The surface covered on this target, an archaeal DUF424 family protein, combines an exposed strand edge, a hydrophobic patch and a polar loop. The binder is a 122-residue nanobody.

Target sequence: MEGKILVKVHESNRRVIAICDPELLGKKFVDGQFQLDMNPLFYGGEEMSAEELGKLIKSLERAYPSYNIVGKKSIDLCLKNDLISKEGIGKISGIPHAMVF

Starting nanobody: QVQLVESGGGLVQPGGSLRLSCAASGFISDFIILGWYRQAPGKQRELVARFFFMTIIYYADSVKGRFTISGDNAKNTVYLQMNSLKPEDTAVYYCNAVKRLSRGSSEEEEYWGQGTQVTVSS

Here is the predicted structure of the unmutated complex.
Amino acid sequence: MEGKILVKVHESNRRVIAICDPELLGKKFVDGQFQLDMNPLFYGGEEMSAEELGKLIKSLERAYPSYNIVGKKSIDLCLKNDLISKEGIGKISGIPHAMVF
Amino acid sequence: QVQLVESGGGLVQPGGSLRLSCAASGFISDFIILGWYRQAPGKQRELVARFFFMTIIYYADSVKGRFTISGDNAKNTVYLQMNSLKPEDTAVYYCNAVKRLSRGSSEEEEYWGQGTQVTVSS
């Protein structure tokens, strides 16, 4: 649990990797006309450690998957793995998120 | 080529509810935008609700609090739950999706469904 994040792989033309902080799962955050929806059908994946996530990112590198990343822990891990940059991080209700296409 | 097929429209009294479905022939996780527009007779098509990349949701002010968009990746379907319906909600509702053509490209491909009629009348 501690230091772990949730990772779900969605089948598509290119895989979509949904990554989120476990404590966000199933919650909704409202910010004006915008809402951040942590839908368990999309984000309810397997628990992974930082090390496991790093290995997954590297193993999928040449498949060019899309990434959908929500939460402070998840964002920090993806920054450390050079998957995203700080310029690509947005926030809704103080919760950071990033998308890799 | 992706096809979008809407269903669930119909006639309902004010205050009633309907649930619209949009079934995609491809993976909805491939789309950067997925959502619902509507068009009443003689009016321009307007955005109702949409997902940006399955996570960030936008609602038009006129429907906020009454309508809920949701998605089910396993069924490749997006839904619009419409509650507390008003005569002003009468329109053809269209499913819309936008897909980025390739990694690093700014080119996008847009898809529309055929529409489903929603009529709210006493």

All structures and binding effects here are computed from modelled interfaces, not measured. Numbering runs sequentially along each chain, with no antibody scheme. Each variant mutates the baseline, the best nanobody so far, and its mutations are dropped unless it beats that baseline.

The first variant combines Tyr58Asp and Tyr59His in CDR2. Both tyrosines hydrogen-bond to target Gln33, Tyr59 through its backbone, and Tyr58 also lies against target Phe34. The binder is predicted to show a large loss in affinity. Asp58 keeps only the Phe34 contact and His59 merely grazes the target, suggesting a loosened hold on the strand edge.

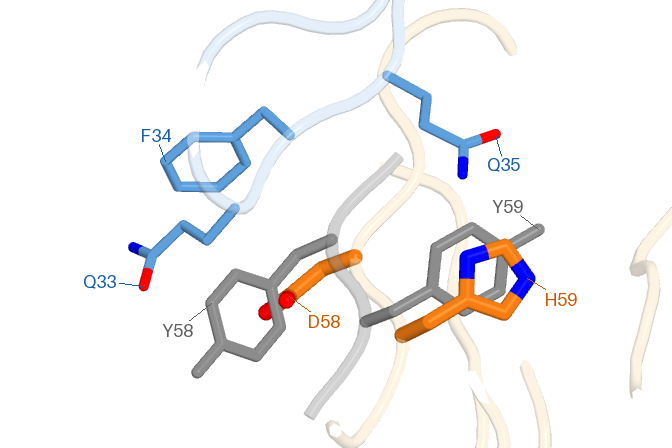
Tyr58Asp and Tyr59His near target Gln33 and Phe34, with old side chains gray, new ones orange and target residues blue. The close-ups each come from a single predicted structure, whose polar contacts are dashed; the text goes by what most predictions agree on, which may be fewer bonds.

Phe53Tyr and Met54Phe also alter CDR2, where Phe53 sits among target Tyr67, Asn68, Met99 and Phe101, and Met54 meets target Phe42. The pair makes for a worse predicted binder. Phe54 still reaches Phe42, but Tyr53 loses its packing against Tyr67 and Asn68, perhaps because a hydroxyl suits this largely hydrophobic patch poorly.

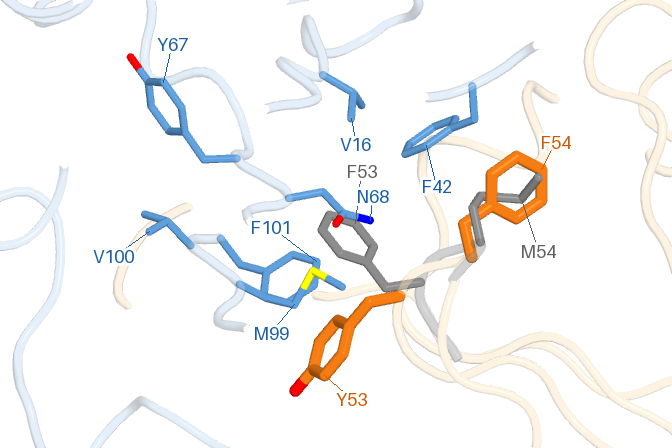
Phe53Tyr and Met54Phe near target Phe42, Asn68 and Met99.

Phe53Tyr returns at that patch with Arg103Ile in CDR3, where the arginine touches target Tyr64 near the like-charged target Arg14. Binding would probably be compromised. Ile103 contacts both without charge repulsion, but Tyr53 sheds the same packing as before, which may outweigh any relief.

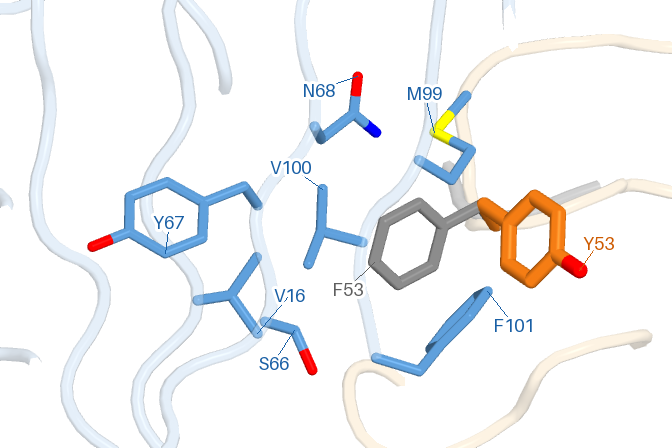
Phe53Tyr among target Tyr67, Asn68 and Phe101.

Phe53Arg replaces the same ring, while Ser102Gly removes a CDR3 side chain that brushes target Arg14. Predicted affinity falls sharply. No reliable binding pose emerges, so contacts cannot explain the result, though burying a charge in the patch is plausibly costly.

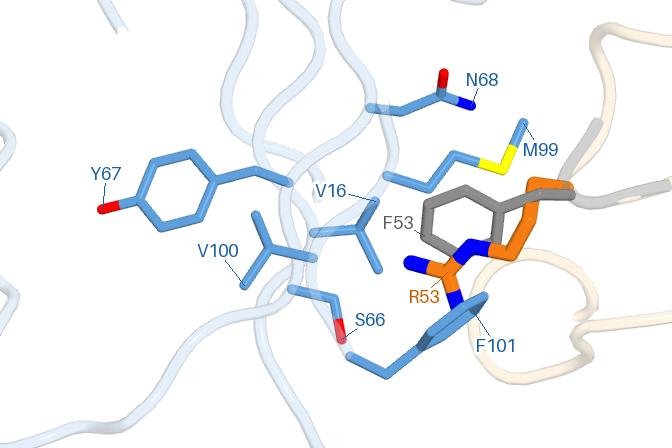
Phe53Arg with target Val16, Met99 and Phe101.

Ile28Leu and Ser29Thr lie in CDR1, where Ile28 has no lasting target contact and Ser29 touches target Val16. Together they make for a better predicted binder and become the baseline. Thr29 keeps Val16, adds target His10 and Phe42, and hydrogen-bonds to target Ser12 in place of binder Asp30. Its extra methyl may improve the fit, although Leu28, still without a partner, could contribute indirectly.

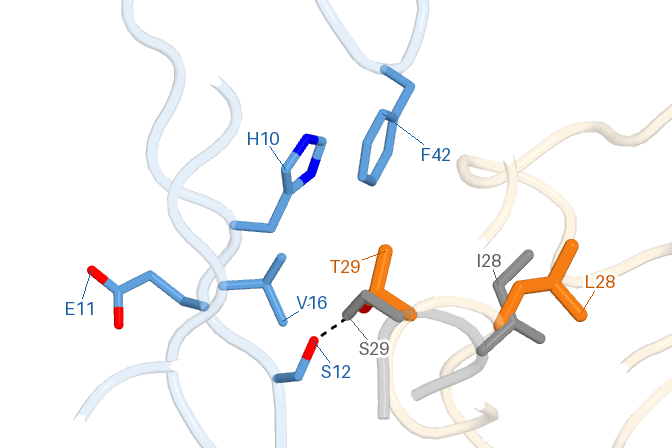
Ser29Thr and Ile28Leu near target His10, Ser12, Val16 and Phe42.

Thr29Leu, Phe53Val, Ile56Glu and Arg100Phe come together. Besides that threonine and the ring in the patch, they replace Ile56, nestled against target Ile92, His97 and Met99, and Arg100, which skims target Phe101. Binding is expected to be severely compromised. Leu29 loses the Ser12 bond, Val53 covers less of the patch, Glu56 leaves His97 and Met99, and Phe100 finds no steady partner. Poorer hydrophobic packing is a likely cause.

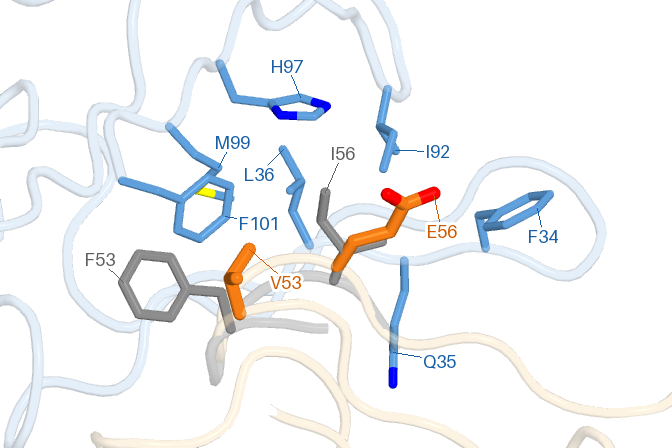
Phe53Val and Ile56Glu near target Ile92, His97 and Met99.

Asp30Gly removes a CDR1 side chain hydrogen-bonded to target Asn13, and Phe53Gln puts an amide in the patch. The modelled binder loses affinity. Gly30 makes no such bonds, and Gln53 bonds to target Asn68 but loses target Val16, so either change could be responsible.

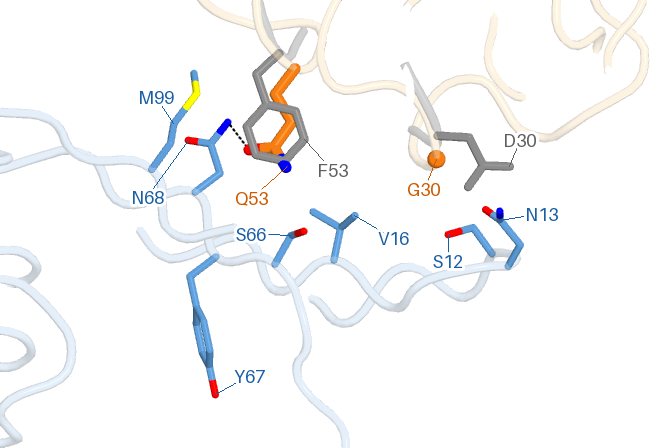
Phe53Gln and Asp30Gly near target Asn13, Val16 and Asn68.

Asp30Asn neutralizes that same partner of Asn13, while Arg100Asp reverses a charge beside target Phe101. The result is a weaker predicted binder. Asn30 trades the Asn13 bonds for one to target Ser12, and Asp100 scarcely reaches target Arg14, apparently too little to compensate.

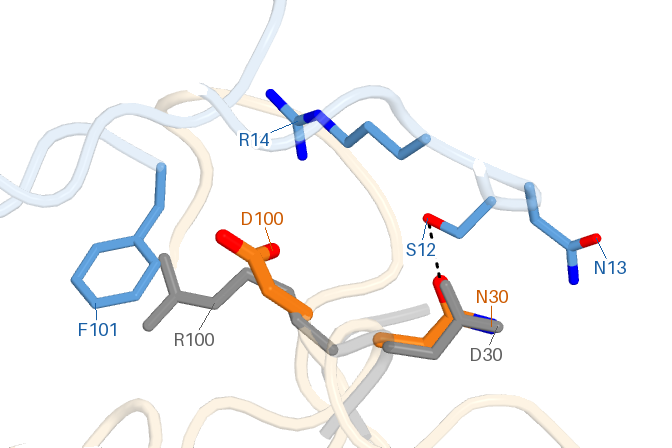
Asp30Asn and Arg100Asp near target Ser12, Asn13 and Arg14.

Ile33Leu in CDR1 accompanies Arg100Lys, Leu101Pro and Ser102Tyr in CDR3. Ile33 and Leu101 have no stable contacts, while Arg100 and Ser102 only brush target Phe101 and Arg14, respectively. Binding is predicted to improve, and all four join the baseline. Lys100 now rests on Phe101, and binder Arg103 gains packing there and a bond to its backbone. Leu33, Pro101 and Tyr102 add no contacts, though proline may stiffen the loop in a useful shape.

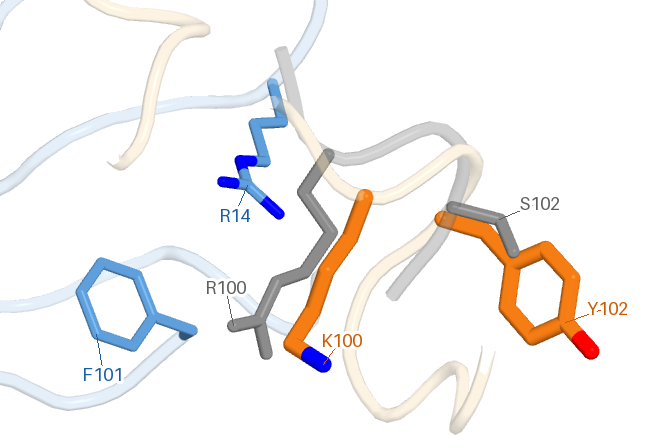
Arg100Lys and Ser102Tyr beside target Arg14 and Phe101.

Leu34Ile alters a CDR1 residue with no steady partner, and Phe53Met replaces a ring now touching target Val16, Ser66, Asn68, Met99 and Phe101. Computed affinity drops. Ile34 adds no contact, and Met53 keeps the backbone bond to Asn68 but packs against only Met99 and Phe101. The cost could lie there or in the nanobody's own packing around position 34.

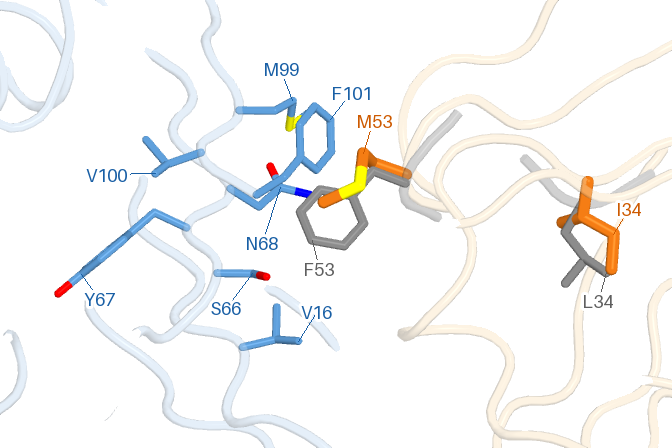
Phe53Met and Leu34Ile with target Asn68, Met99 and Phe101.

Ile57Phe changes a residue whose backbone pairs with target Gln35, and Tyr102Arg one that grazes target Arg14. They make for a worse predicted binder. Phe57 keeps the pairing and adds target Asp37, but Arg102 has no steady contact and binder Arg103 lets go of target Phe101. Extra positive charge near Arg14 may displace CDR3.

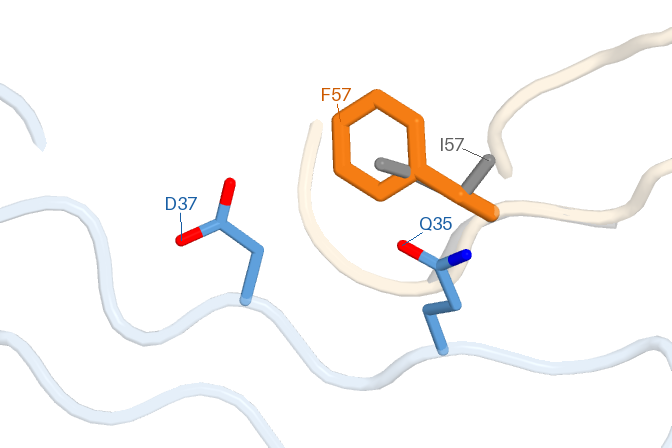
Ile57Phe beside target Gln35 and Asp37.

Phe53Tyr, Thr55Ala, Ile57Phe and Tyr59His span CDR2. Beyond the ring in the patch, the old residues pair by backbone with target Asp37, Gln35 and Gln33, and Thr55 also hydrogen-bonds to target Tyr43 and Asn68. Predicted binding suffers greatly. The pairing survives and Tyr53 gains a bond to target Ser66, but Ala55 cannot bond to Tyr43 or Asn68, probably part of the cost.

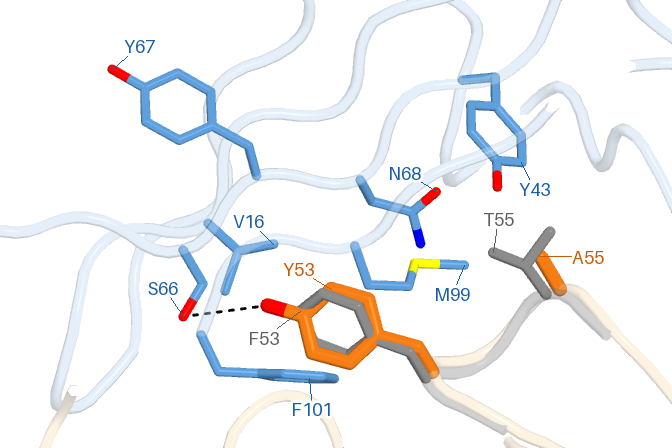
Phe53Tyr and Thr55Ala near target Tyr43, Ser66 and Asn68.

Thr29Ser and Arg103Ser shorten two side chains. Thr29 touches target Phe42, while Arg103 lies against target Tyr64 and Phe101 and bonds to the target backbone at Pro65 and Phe101. A loss in affinity is predicted. Both serines make only glancing contacts, seemingly lacking the reach for more.

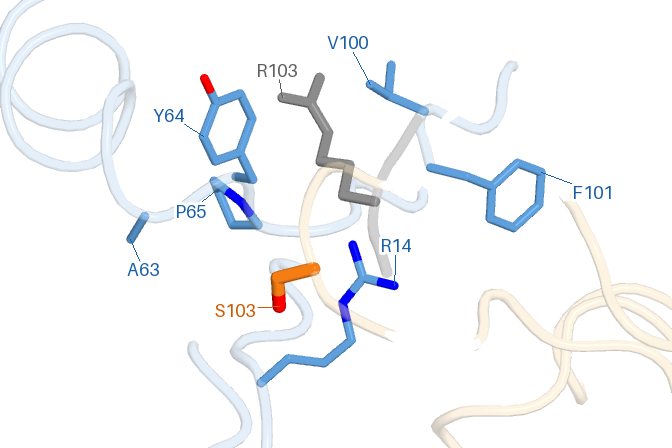
Arg103Ser near target Tyr64, Pro65 and Phe101.

Phe53Met again replaces the ring in the patch, now with Glu109Tyr at a CDR3 position lacking steady target contact. This makes for a better predicted binder, and both enter the baseline. Met53 sits as it did alongside Leu34Ile, Tyr109 finds no partner, and binder Arg103 gains target Val100 while losing its bond to target Phe101. These contacts do not explain the gain, but the two Met53 variants show that the accompanying mutation matters.

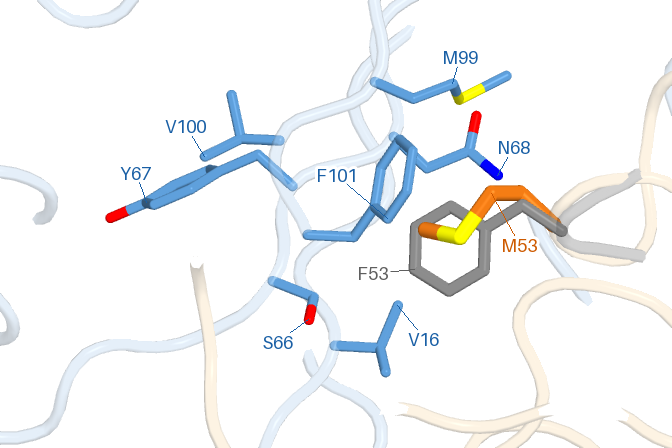
Phe53Met among target Asn68, Met99 and Phe101.

Met53Gln and Tyr102Glu replace the methionine on target Met99 and Phe101 and the tyrosine skimming target Arg14. Binding would probably be badly compromised. Gln53 keeps those neighbours and bonds to target Asn68, Glu102 makes no lasting contact, and binder Arg103 loses target Pro65 and Val100. A partly buried amide and a shifted CDR3 could both contribute.

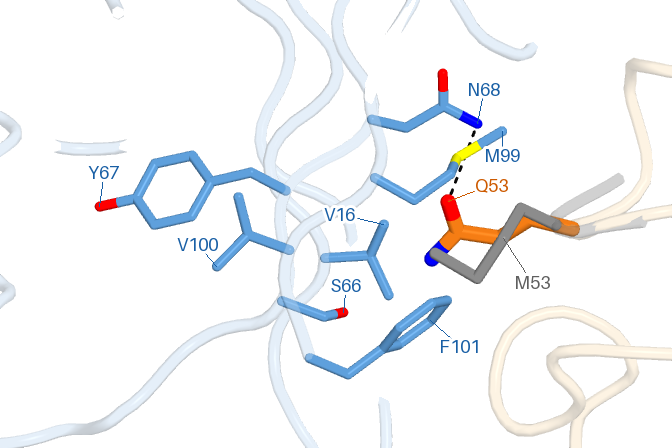
Met53Gln among target Asn68, Met99 and Phe101.

Thr55Gly and Ile57Asn change the residues paired with target Asp37 and Gln35, with Thr55 also engaging target Tyr43, Asn68 and Met99. The binder shows a large predicted loss in affinity. Both backbone bonds persist and Asn57 adds a bond to Gln35, but Gly55 loses the threonine's other contacts and may make the strand too flexible.

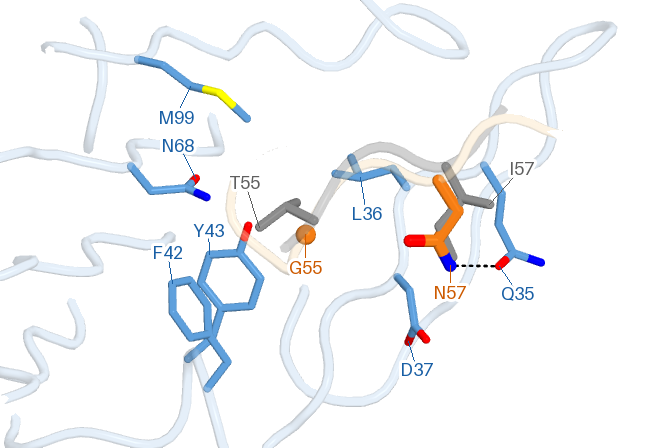
Thr55Gly and Ile57Asn near target Gln35, Asp37 and Tyr43.

Phe27Met, Ile57Met, Tyr58Ser and Tyr59Phe replace a CDR1 ring on target Ser12 and three residues running along target Gln33 to Gln35. They make for a far worse predicted binder. Met27 still touches Ser12, and Met57 and Phe59 stay paired with the strand, but Ser58 loses both packing and bonding with Gln33. That echoes Tyr58Asp and points to the tyrosine, although neither variant isolates it.

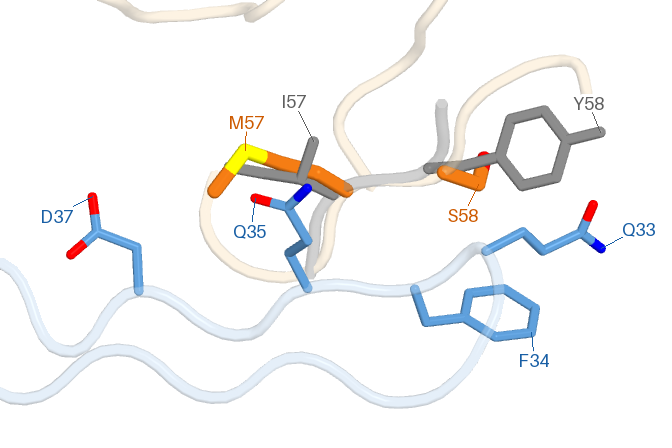
Ile57Met and Tyr58Ser along target Gln33, Phe34 and Gln35.

The best design carries Ile28Leu, Ser29Thr, Ile33Leu, Phe53Met, Arg100Lys, Leu101Pro, Ser102Tyr and Glu109Tyr, and is predicted to bind far better than the starting nanobody.

Final nanobody: QVQLVESGGGLVQPGGSLRLSCAASGFLTDFILLGWYRQAPGKQRELVARFFMMTIIYYADSVKGRFTISGDNAKNTVYLQMNSLKPEDTAVYYCNAVKKPYRGSSEEYEYWGQGTQVTVSS

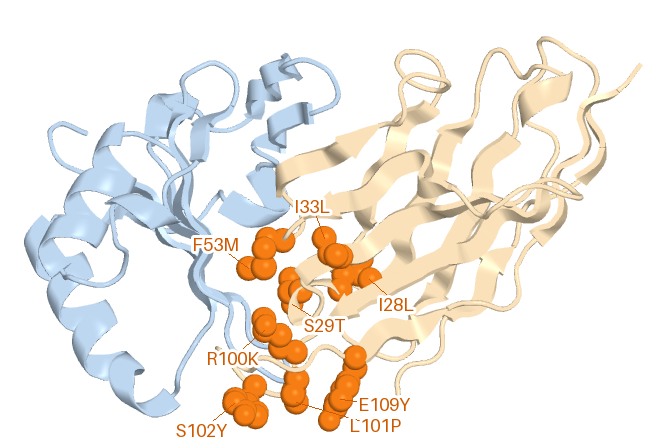
The final complex, with the target pale blue, the binder pale orange and side chains that differ from the start as orange spheres.

The predictions favor a binder whose CDR2 backbone pairs with target Gln33, Gln35 and Asp37, with Thr55 supplying a hydroxyl and Tyr58 a hydrogen-bonding ring. Over the patch around target Met99 and Phe101, they favor nonpolar binder side chains: methionine or phenylalanine at 53 and isoleucine at 56. On the flanks, they favor binder Thr29 against target Phe42, Asp30 bonded to the polar loop, and a CDR3 with Lys100, Pro101, Tyr102 and a long Arg103 reaching the target's C-terminal end.

Variants with polar, charged or small residues at 53, a charge at 56 or 102, or shortened side chains at 30, 55, 58 or 103 all fare worse in the predictions. Since each such mutation comes with others, these are patterns to avoid rather than established single-residue effects.